# Side-chain replacements in a nanobody against a bacterial adhesin

The starting design is a 122-residue nanobody (VHH), modelled with all three CDR loops against its target, an adhesin from Enterobacterales.

Target sequence: MAEGRDNRLPIPETTVAGNGLKIESNSKHTPGAQGFRPNAGIEPRDSLSIFEGSVSIDSDKHRYAKDSNGHIHRFSPNNTGVYHWSGSTGDSKNKLELTGKVKSRLQKQEGWKIK

Starting binder: EVQLVESGGGVVQPGRSLRLSCAASGFTIRGNNMHWVRQAPGKGLEWIGNIFPFGGTKYNPSLKSLVTISRDDSTNTLYLQMNSLRAEDTAIYYCARYGGSGSYYLRGMASWGKGTLVTVSS

The two are predicted to dock like this:
Amino acid sequence: MAEGRDNRLPIPETTVAGNGLKIESNSKHTPGAQGFRPNAGIEPRDSLSIFEGSVSIDSDKHRYAKDSNGHIHRFSPNNTGVYHWSGSTGDSKNKLELTGKVKSRLQKQEGWKIK
Amino acid sequence: EVQLVESGGGVVQPGRSLRLSCAASGFTIRGNNMHWVRQAPGKGLEWIGNIFPFGGTKYNPSLKSLVTISRDDSTNTLYLQMNSLRAEDTAIYYCARYGGSGSYYLRGMASWGKGTLVTVSS
Repeated sequence: MAEGRDNRLPIPETTVAGNGLKIESNSKHTPGAQGFRPNAGIEPRDSLSIFEGSVSIDSDKHRYAKDSNGHIHRFSPNNTGVYHWSGSTGDSKNKLELTGKVKSRLQKQEGWKIK
Repeated sequence: EVQLVESGGGVVQPGRSLRLSCAASGFTIRGNNMHWVRQAPGKGLEWIGNIFPFGGTKYNPSLKSLVTISRDDSTNTLYLQMNSLRAEDTAIYYCARYGGSGSYYLRGMASWGKGTLVTVSS
């Protein structure tokens, strides 16, 4: 285990996901982690699995995934292209609000019914 | 709407080469993990290989020397080049987009084409 790794995080270190993209957790989203912010939203424990099903849409840097409950998760890249979870429509602390444009594009492209 | 349409199948003689195409619409191939899978008559699905968003490829070790996966981002088309075809390569060939459901490549495919039949026969 590398020094500085925080096993409380869903994705404690930069990981190449099954879709070939890189992801890691931001500690502000994990209760008990250093720098946790209670109102920033809670990254799910299965964030990596959700990310593997993520898609992109035109003119949007984020990737989006639908979980088994129908909630939409957003993943945002940093300036080196590593993604991190940045919210979900099902989050009790900081509910992700998708714009009508994003919803329409996801519905057209993927057929998702967005809550 | 996501659609995948394979083409290029047909009857070929053993020892010949064949290139299959998969035309994608409703999404951009470049941003996705794309796979080729085949099913021989009376057999289960067999994973052939994939191409990642950044262009890297992986192959089923048993097929590695016989196949090459590539894509043309300008035409949004995935390719499977097959060489030195044998009777056992007779199968329906599918392209698929990985949708991510965890552990299993084949269970993780979110979108499938209808397939194209390749028959290797003298």

Numbering is sequential along each chain and follows no antibody scheme. In CDR1, Phe27 rests on target Gln109, the Gly31 backbone hydrogen-bonds to target Arg63, and Asn33 meets target Gly18 and Asn19. In CDR2, Phe52, Pro53 and Phe54 cover target Asn19 through Leu21. In CDR3, Arg97 forms a salt bridge with target Glu110, while Tyr98 lies against target Gly18, Asn19 and Glu52.

Every structure and binding verdict here comes from computation, with no experimental measurement behind it. Each variant is made from, and compared with, the best design so far, called the parent.

## Phe52Gln and Phe54Ala

Q: In CDR2, Phe52 touches target Asn19 and Gly20, and Phe54 touches target Leu21. What is your call on Phe52Gln with Phe54Ala: keep, cut or indifferent?

A: Cut; predicted binding worsens. No reliable pose emerges. Losing two rings probably costs packing, though neither replacement can be blamed individually.

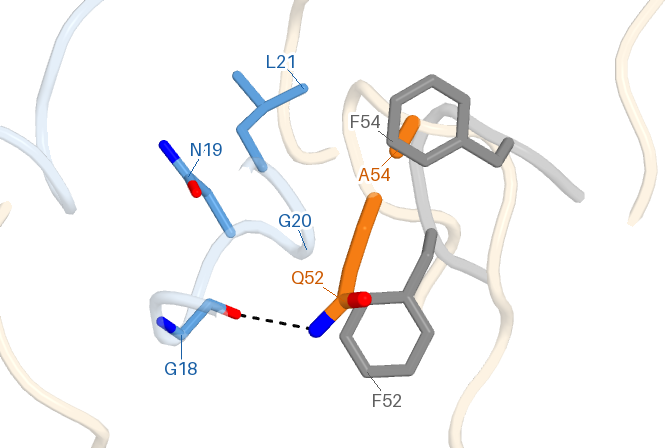
Phe52Gln and Phe54Ala, with old side chains in gray, new ones in orange, and target Gly18, Asn19, Gly20 and Leu21 in blue. Throughout, dashed lines are the polar contacts of just the one model drawn; the text counts only contacts that most of the models share.

## Met109Leu

Q: The binder's Met109, in CDR3, has no consistent target contact. How does Met109Leu stack up against the parent?

A: Far ahead in predicted binding, and it becomes the parent. Leu109 has no consistent contact either, but Phe54 gains packing against target Gly20, and the Gly102 backbone hydrogen-bonds to target Glu52. The branched, less flexible leucine may act indirectly by settling the loops.

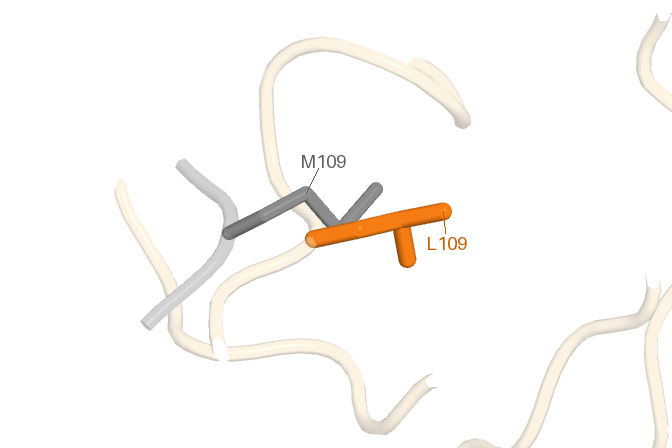
Met109Leu, with no target residue near enough to draw.

## Arg30Ser and Tyr105Arg

Q: Neither Arg30 in CDR1 nor Tyr105 in CDR3 holds a target contact. True or false: Arg30Ser with Tyr105Arg changes binding very little.

A: False; predicted binding improves, and both are carried forward. Neither new residue engages the target steadily, and the bond from Gly102 to target Glu52 disappears. The contacts do not explain the gain, and the credit cannot be divided.

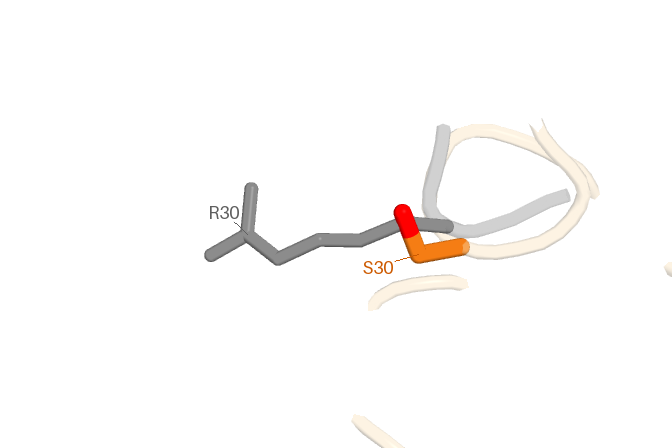
Arg30Ser, with no target residue close enough to show.

## Tyr98Ser

Q: Tyr98 in CDR3 lies against target Gly18, Asn19 and Glu52, and hydrogen-bonds to that glutamate. What would you expect Tyr98Ser to do to binding?

A: It is predicted to weaken it greatly, so the parent stays. The binder cannot be placed with confidence. Serine keeps a hydroxyl but is probably too short to span the target's loop and helix as tyrosine does.

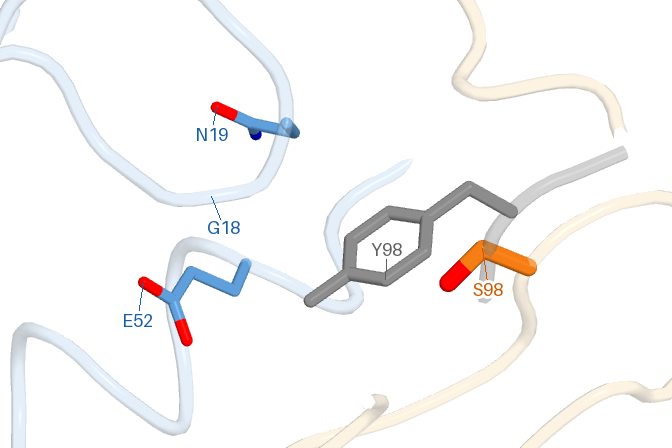
Tyr98Ser beside target Gly18, Asn19 and Glu52.

## Gly99Lys

Q: Gly99 in CDR3 grazes target Glu52 and Gly53. Should Gly99Lys bind more tightly or more loosely than the parent?

A: More loosely, by prediction, so glycine stays. Lys99 does reach target Val55 and forms a salt bridge with target Glu110. The cost of confining and desolvating a long, charged side chain may outweigh those additions.

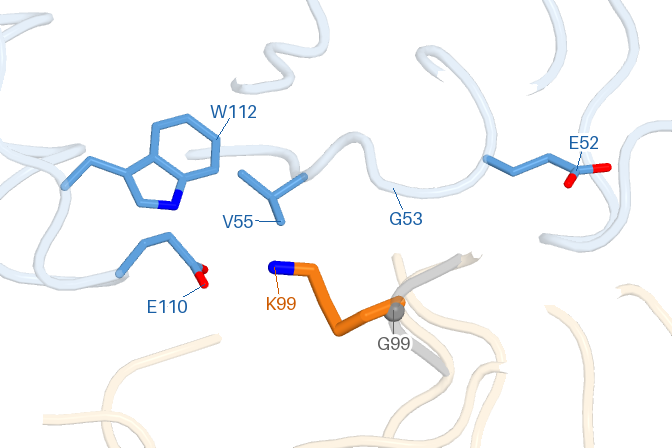
Gly99Lys among target Glu52, Gly53, Val55, Glu110 and Trp112.

## Gly100Glu

Q: Gly100 in CDR3 also just brushes target Glu52 and Gly53. Is Gly100Glu a favourable change?

A: No, it is computed to be strongly unfavourable and is dropped. Glu100 finds no steady partner, although Phe52 picks up target Asn19. Repulsion from target Glu52 or the loss of glycine's backbone freedom could be responsible.

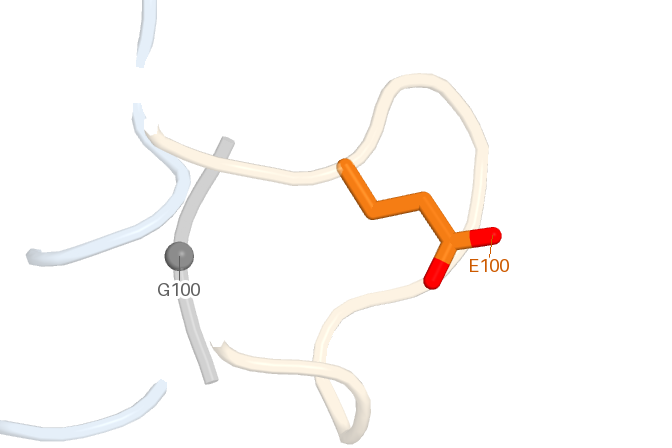
Gly100Glu, with the old binder laid onto the new pose and no target residue near enough to draw.

## Gly102Val

Q: Gly102 in CDR3 makes only glancing contact with target Glu52. Keep, cut or indifferent on Gly102Val?

A: Cut; modelled binding worsens sharply. Val102 meets target Ser68, and the Gly100 backbone hydrogen-bonds to target Gly53 and Trp112. Phe52 gains target Asn19, but Tyr98 loses target Gly18. Branched valine may push the loop into a poorer arrangement despite the new contacts.

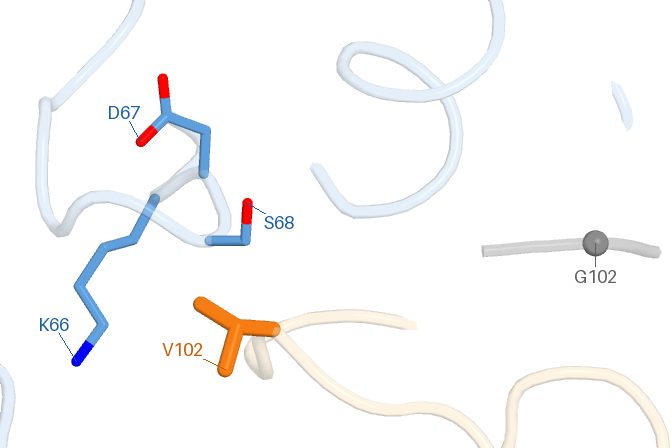
Gly102Val near target Lys66, Asp67 and Ser68, with the old binder laid onto the new pose.

## Asn32Phe

Q: Asn32 in CDR1 scarcely reaches target Arg63. Where does Asn32Phe stand against the parent?

A: Ahead in predicted binding, so it is carried forward. Phe32 settles against target Val55, and Thr28 gains a hydrogen bond to target Asp58. The ring plausibly covers the nonpolar valine in a way that small, polar asparagine cannot.

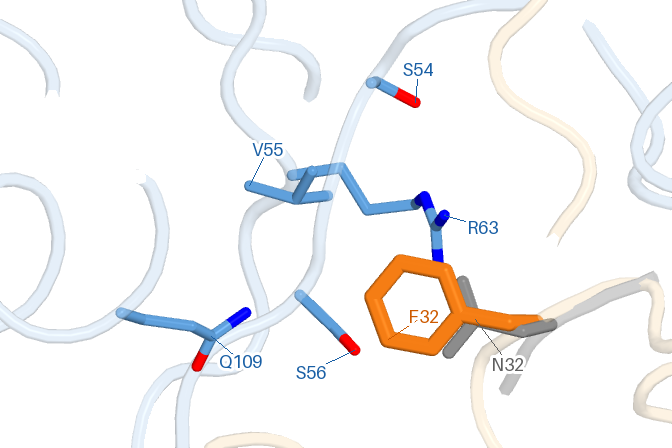
Asn32Phe among target Ser54, Val55, Ser56, Arg63 and Gln109.

## Asn33Ser

Q: Asn33 in CDR1 hydrogen-bonds to the backbone of target Gly18 and leans on target Asn19. True or false: Asn33Ser makes little difference to binding.

A: True, as predicted binding is about level, and the parent stays. Ser33 still touches target Asn19 but loses the hydrogen bond. That bond may be worth little overall, since water can satisfy the same groups.

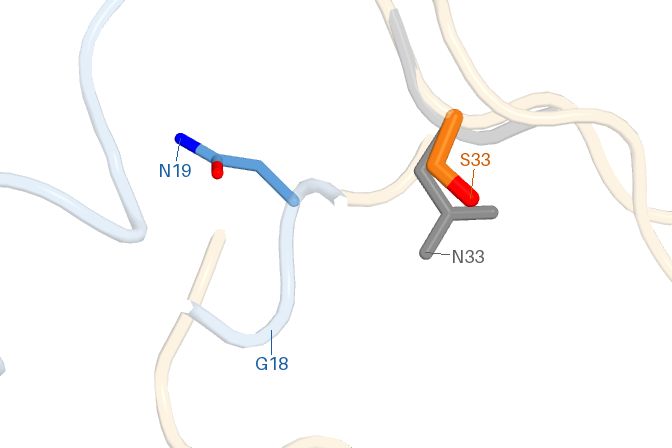
Asn33Ser beside target Gly18 and Asn19.

## Ser103Asn

Q: Ser103 in CDR3 sits against target Gly18. What, if anything, should Ser103Asn do to binding strength?

A: Next to nothing in the prediction, so serine stays. Asn103 keeps the contact and adds a hydrogen bond to that glycine's backbone, while Phe54 gains target Leu21. The new bond may only repay the cost of shedding water.

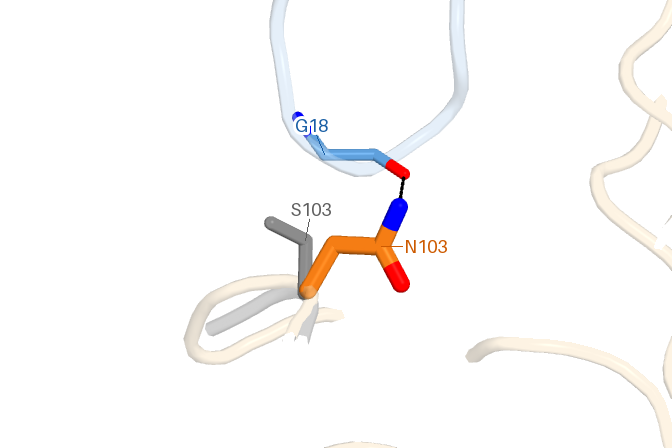
Ser103Asn beside target Gly18.

## Phe54Leu

Q: Phe54 in CDR2 rests on target Gly20. Would Phe54Leu make binding tighter or looser than the parent's?

A: Much looser in the model, and it is set aside. There is no trustworthy pose from which to read a cause. Branched leucine may fit this exposed strand backbone poorly, although it is hydrophobic like phenylalanine.

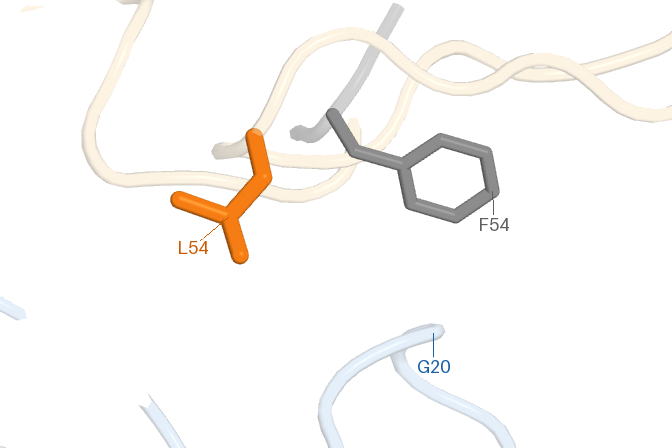
Phe54Leu beside target Gly20.

## Tyr98Ala

Q: Tyr98 spans target Gly18, Asn19 and Glu52, hydrogen-bonding to the last. Does Tyr98Ala favour binding?

A: No, it is predicted to be very unfavourable, and tyrosine stays. The variant has no dependable pose. A methyl group presumably replaces neither the ring's packing nor its hydrogen bond.

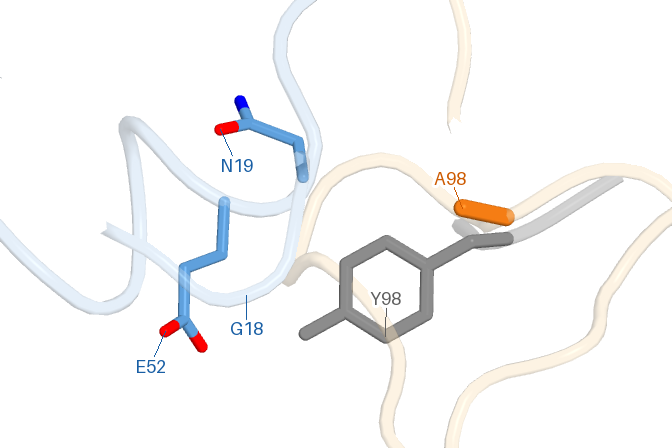
Tyr98Ala laid onto the earlier design's pose, with target Gly18, Asn19 and Glu52.

## Tyr98His and Gly102His

Q: In CDR3, Tyr98 contacts target Gly18, Asn19 and Glu52, while Gly102 skims that glutamate. True or false: Tyr98His with Gly102His leaves binding nearly unchanged.

A: False; predicted binding deteriorates greatly, and neither is kept. His98 retains only target Asn19, and His102 has no lasting contact. The smaller ring may lack tyrosine's reach, but losing Gly102 could also contribute.

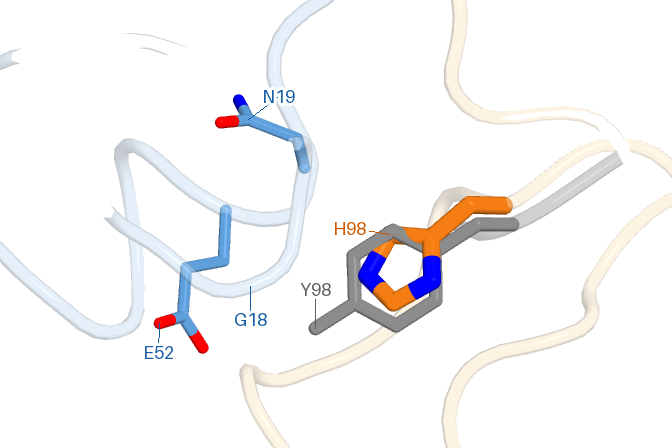
Tyr98His beside target Gly18, Asn19 and Glu52.

## Gly31His

Q: Gly31 in CDR1 hydrogen-bonds through its backbone to target Arg63. Your call on Gly31His: keep, cut or indifferent?

A: Indifferent; computed binding is flat, and the parent stays. His31 preserves the backbone bond and adds packing and a hydrogen bond with target Ser56. However, Thr28 loses its bond to target Asp58, so gain and loss may cancel.

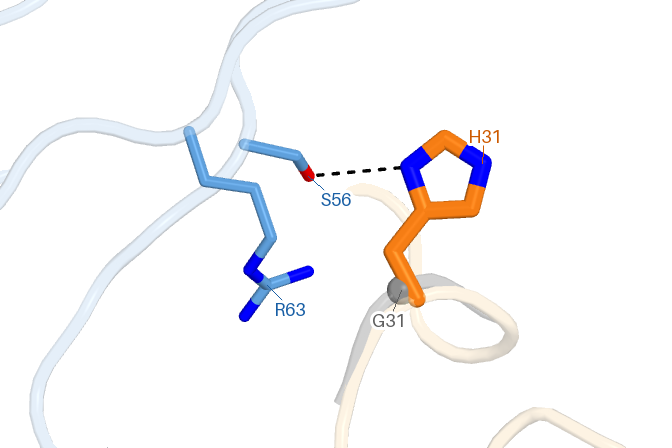
Gly31His beside target Ser56 and Arg63.

## Tyr98Asn

Q: Tyr98 links target Gly18 and Asn19, in a loop, with target Glu52, in a helix. How does Tyr98Asn compare with the parent?

A: Far behind in predicted binding, so it is dropped. Asn98 holds no steady contact. Phe54 gains target Leu21, but framework Val2 loses its backbone bond to target Gln109. Polarity alone apparently cannot substitute for the long aromatic side chain.

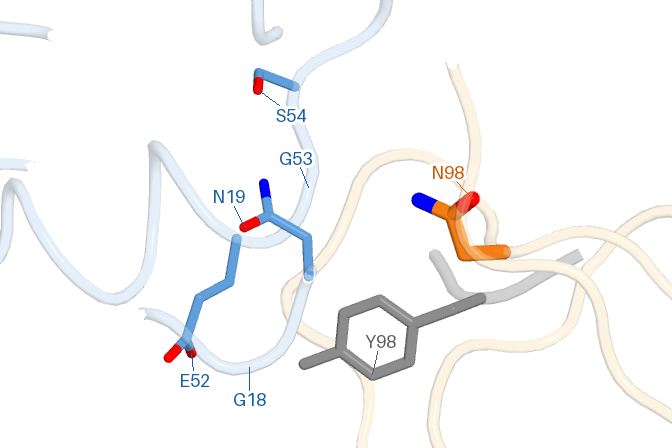
Tyr98Asn among target Gly18, Asn19, Glu52, Gly53 and Ser54.

## Gly31Tyr

Q: Gly31 offers target Arg63 a backbone hydrogen bond. What effect on binding would you expect from Gly31Tyr?

A: A large predicted weakening, so glycine stays. No convincing pose is found. Since histidine is tolerated, glycine does not seem essential, but the longer tyrosine may exceed the available room.

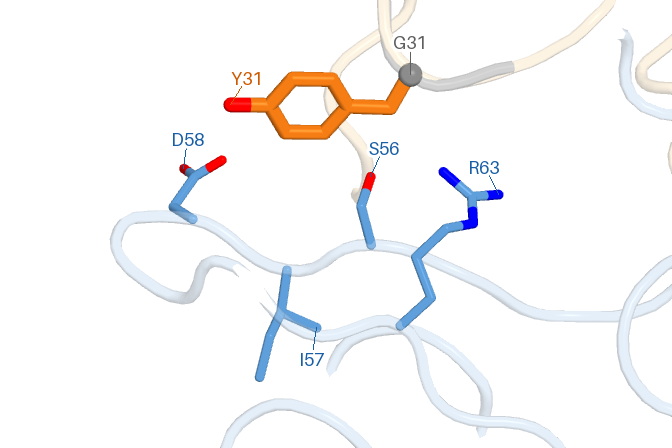
Gly31Tyr laid onto the earlier design's pose, with target Ser56, Ile57, Asp58 and Arg63.

## Gly26Leu and Phe54Thr

Q: Gly26 in CDR1 grazes target Gln109, and Phe54 in CDR2 covers target Gly20. Is Gly26Leu with Phe54Thr favourable?

A: It is predicted to be neutral, and the parent stays. Leu26 brushes target Lys108 and Gln109, Thr54 only skims target Gly20, and framework Glu1 gains packing against target Glu110 and Gly111. Threonine may be tolerated at position 54, or gains elsewhere may mask a loss.

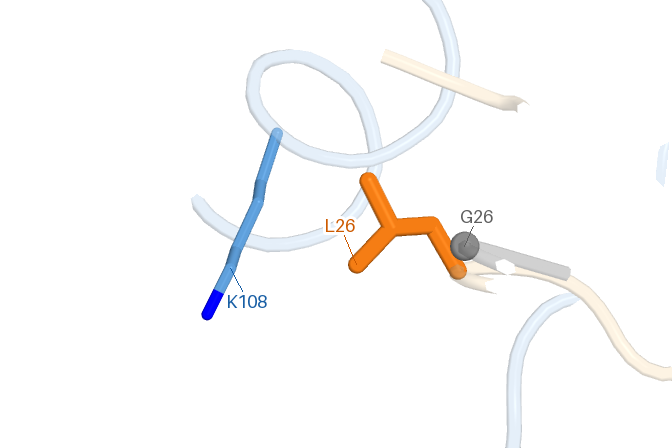
Gly26Leu beside target Lys108.

## What this target wants from a binder

The best design carries Arg30Ser, Asn32Phe, Tyr105Arg and Met109Leu. Its predicted binding is far better than the starting design's, and its interface is modelled with confidence.

Final binder: EVQLVESGGGVVQPGRSLRLSCAASGFTISGFNMHWVRQAPGKGLEWIGNIFPFGGTKYNPSLKSLVTISRDDSTNTLYLQMNSLRAEDTAIYYCARYGGSGSYRLRGLASWGKGTLVTVSS

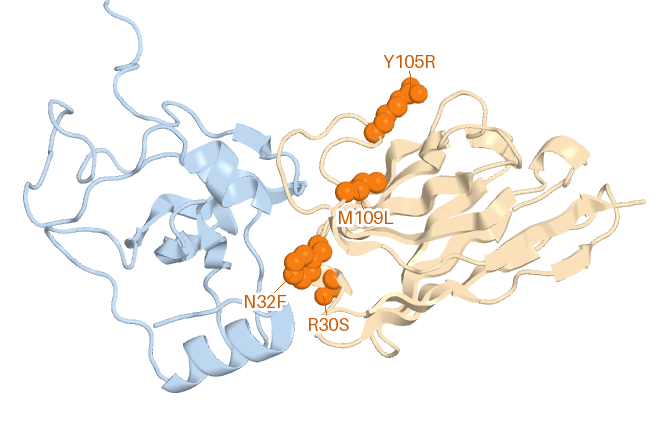
The final complex, with the target in pale blue, the binder in pale orange and side chains that differ from the start as orange spheres.

The predictions most clearly favour tyrosine at binder position 98, spanning target Gly18, Asn19 and Glu52 and hydrogen-bonding to the glutamate. They also favour a nonpolar ring at 32 against target Val55, and leucine at 109, which seems to act indirectly. Ser30 and Arg105 are supported only as a pair. Phe52 and Phe54 are the best-supported choices over target Gly20, although Thr54 breaks even alongside Leu26.

The modelled interface also joins Arg97 to target Glu110, Thr28 to target Asp58, Phe27 to target Gln109, Pro53 to target Leu21, and the binder's N-terminal backbone to target Lys108 and Gln109. No variant replaces these binder residues, so their individual worth is untested.

The predictions argue against shorter side chains at binder position 98, leucine at 54 and tyrosine at 31, and against charged or bulky replacements of the CDR3 glycines at 99, 100 and 102. Gaining or losing a hydrogen bond at 31, 33 or 103 changes little. Overall, they favour well-fitted aromatic packing beside a glycine-rich CDR3 over simply adding polar contacts.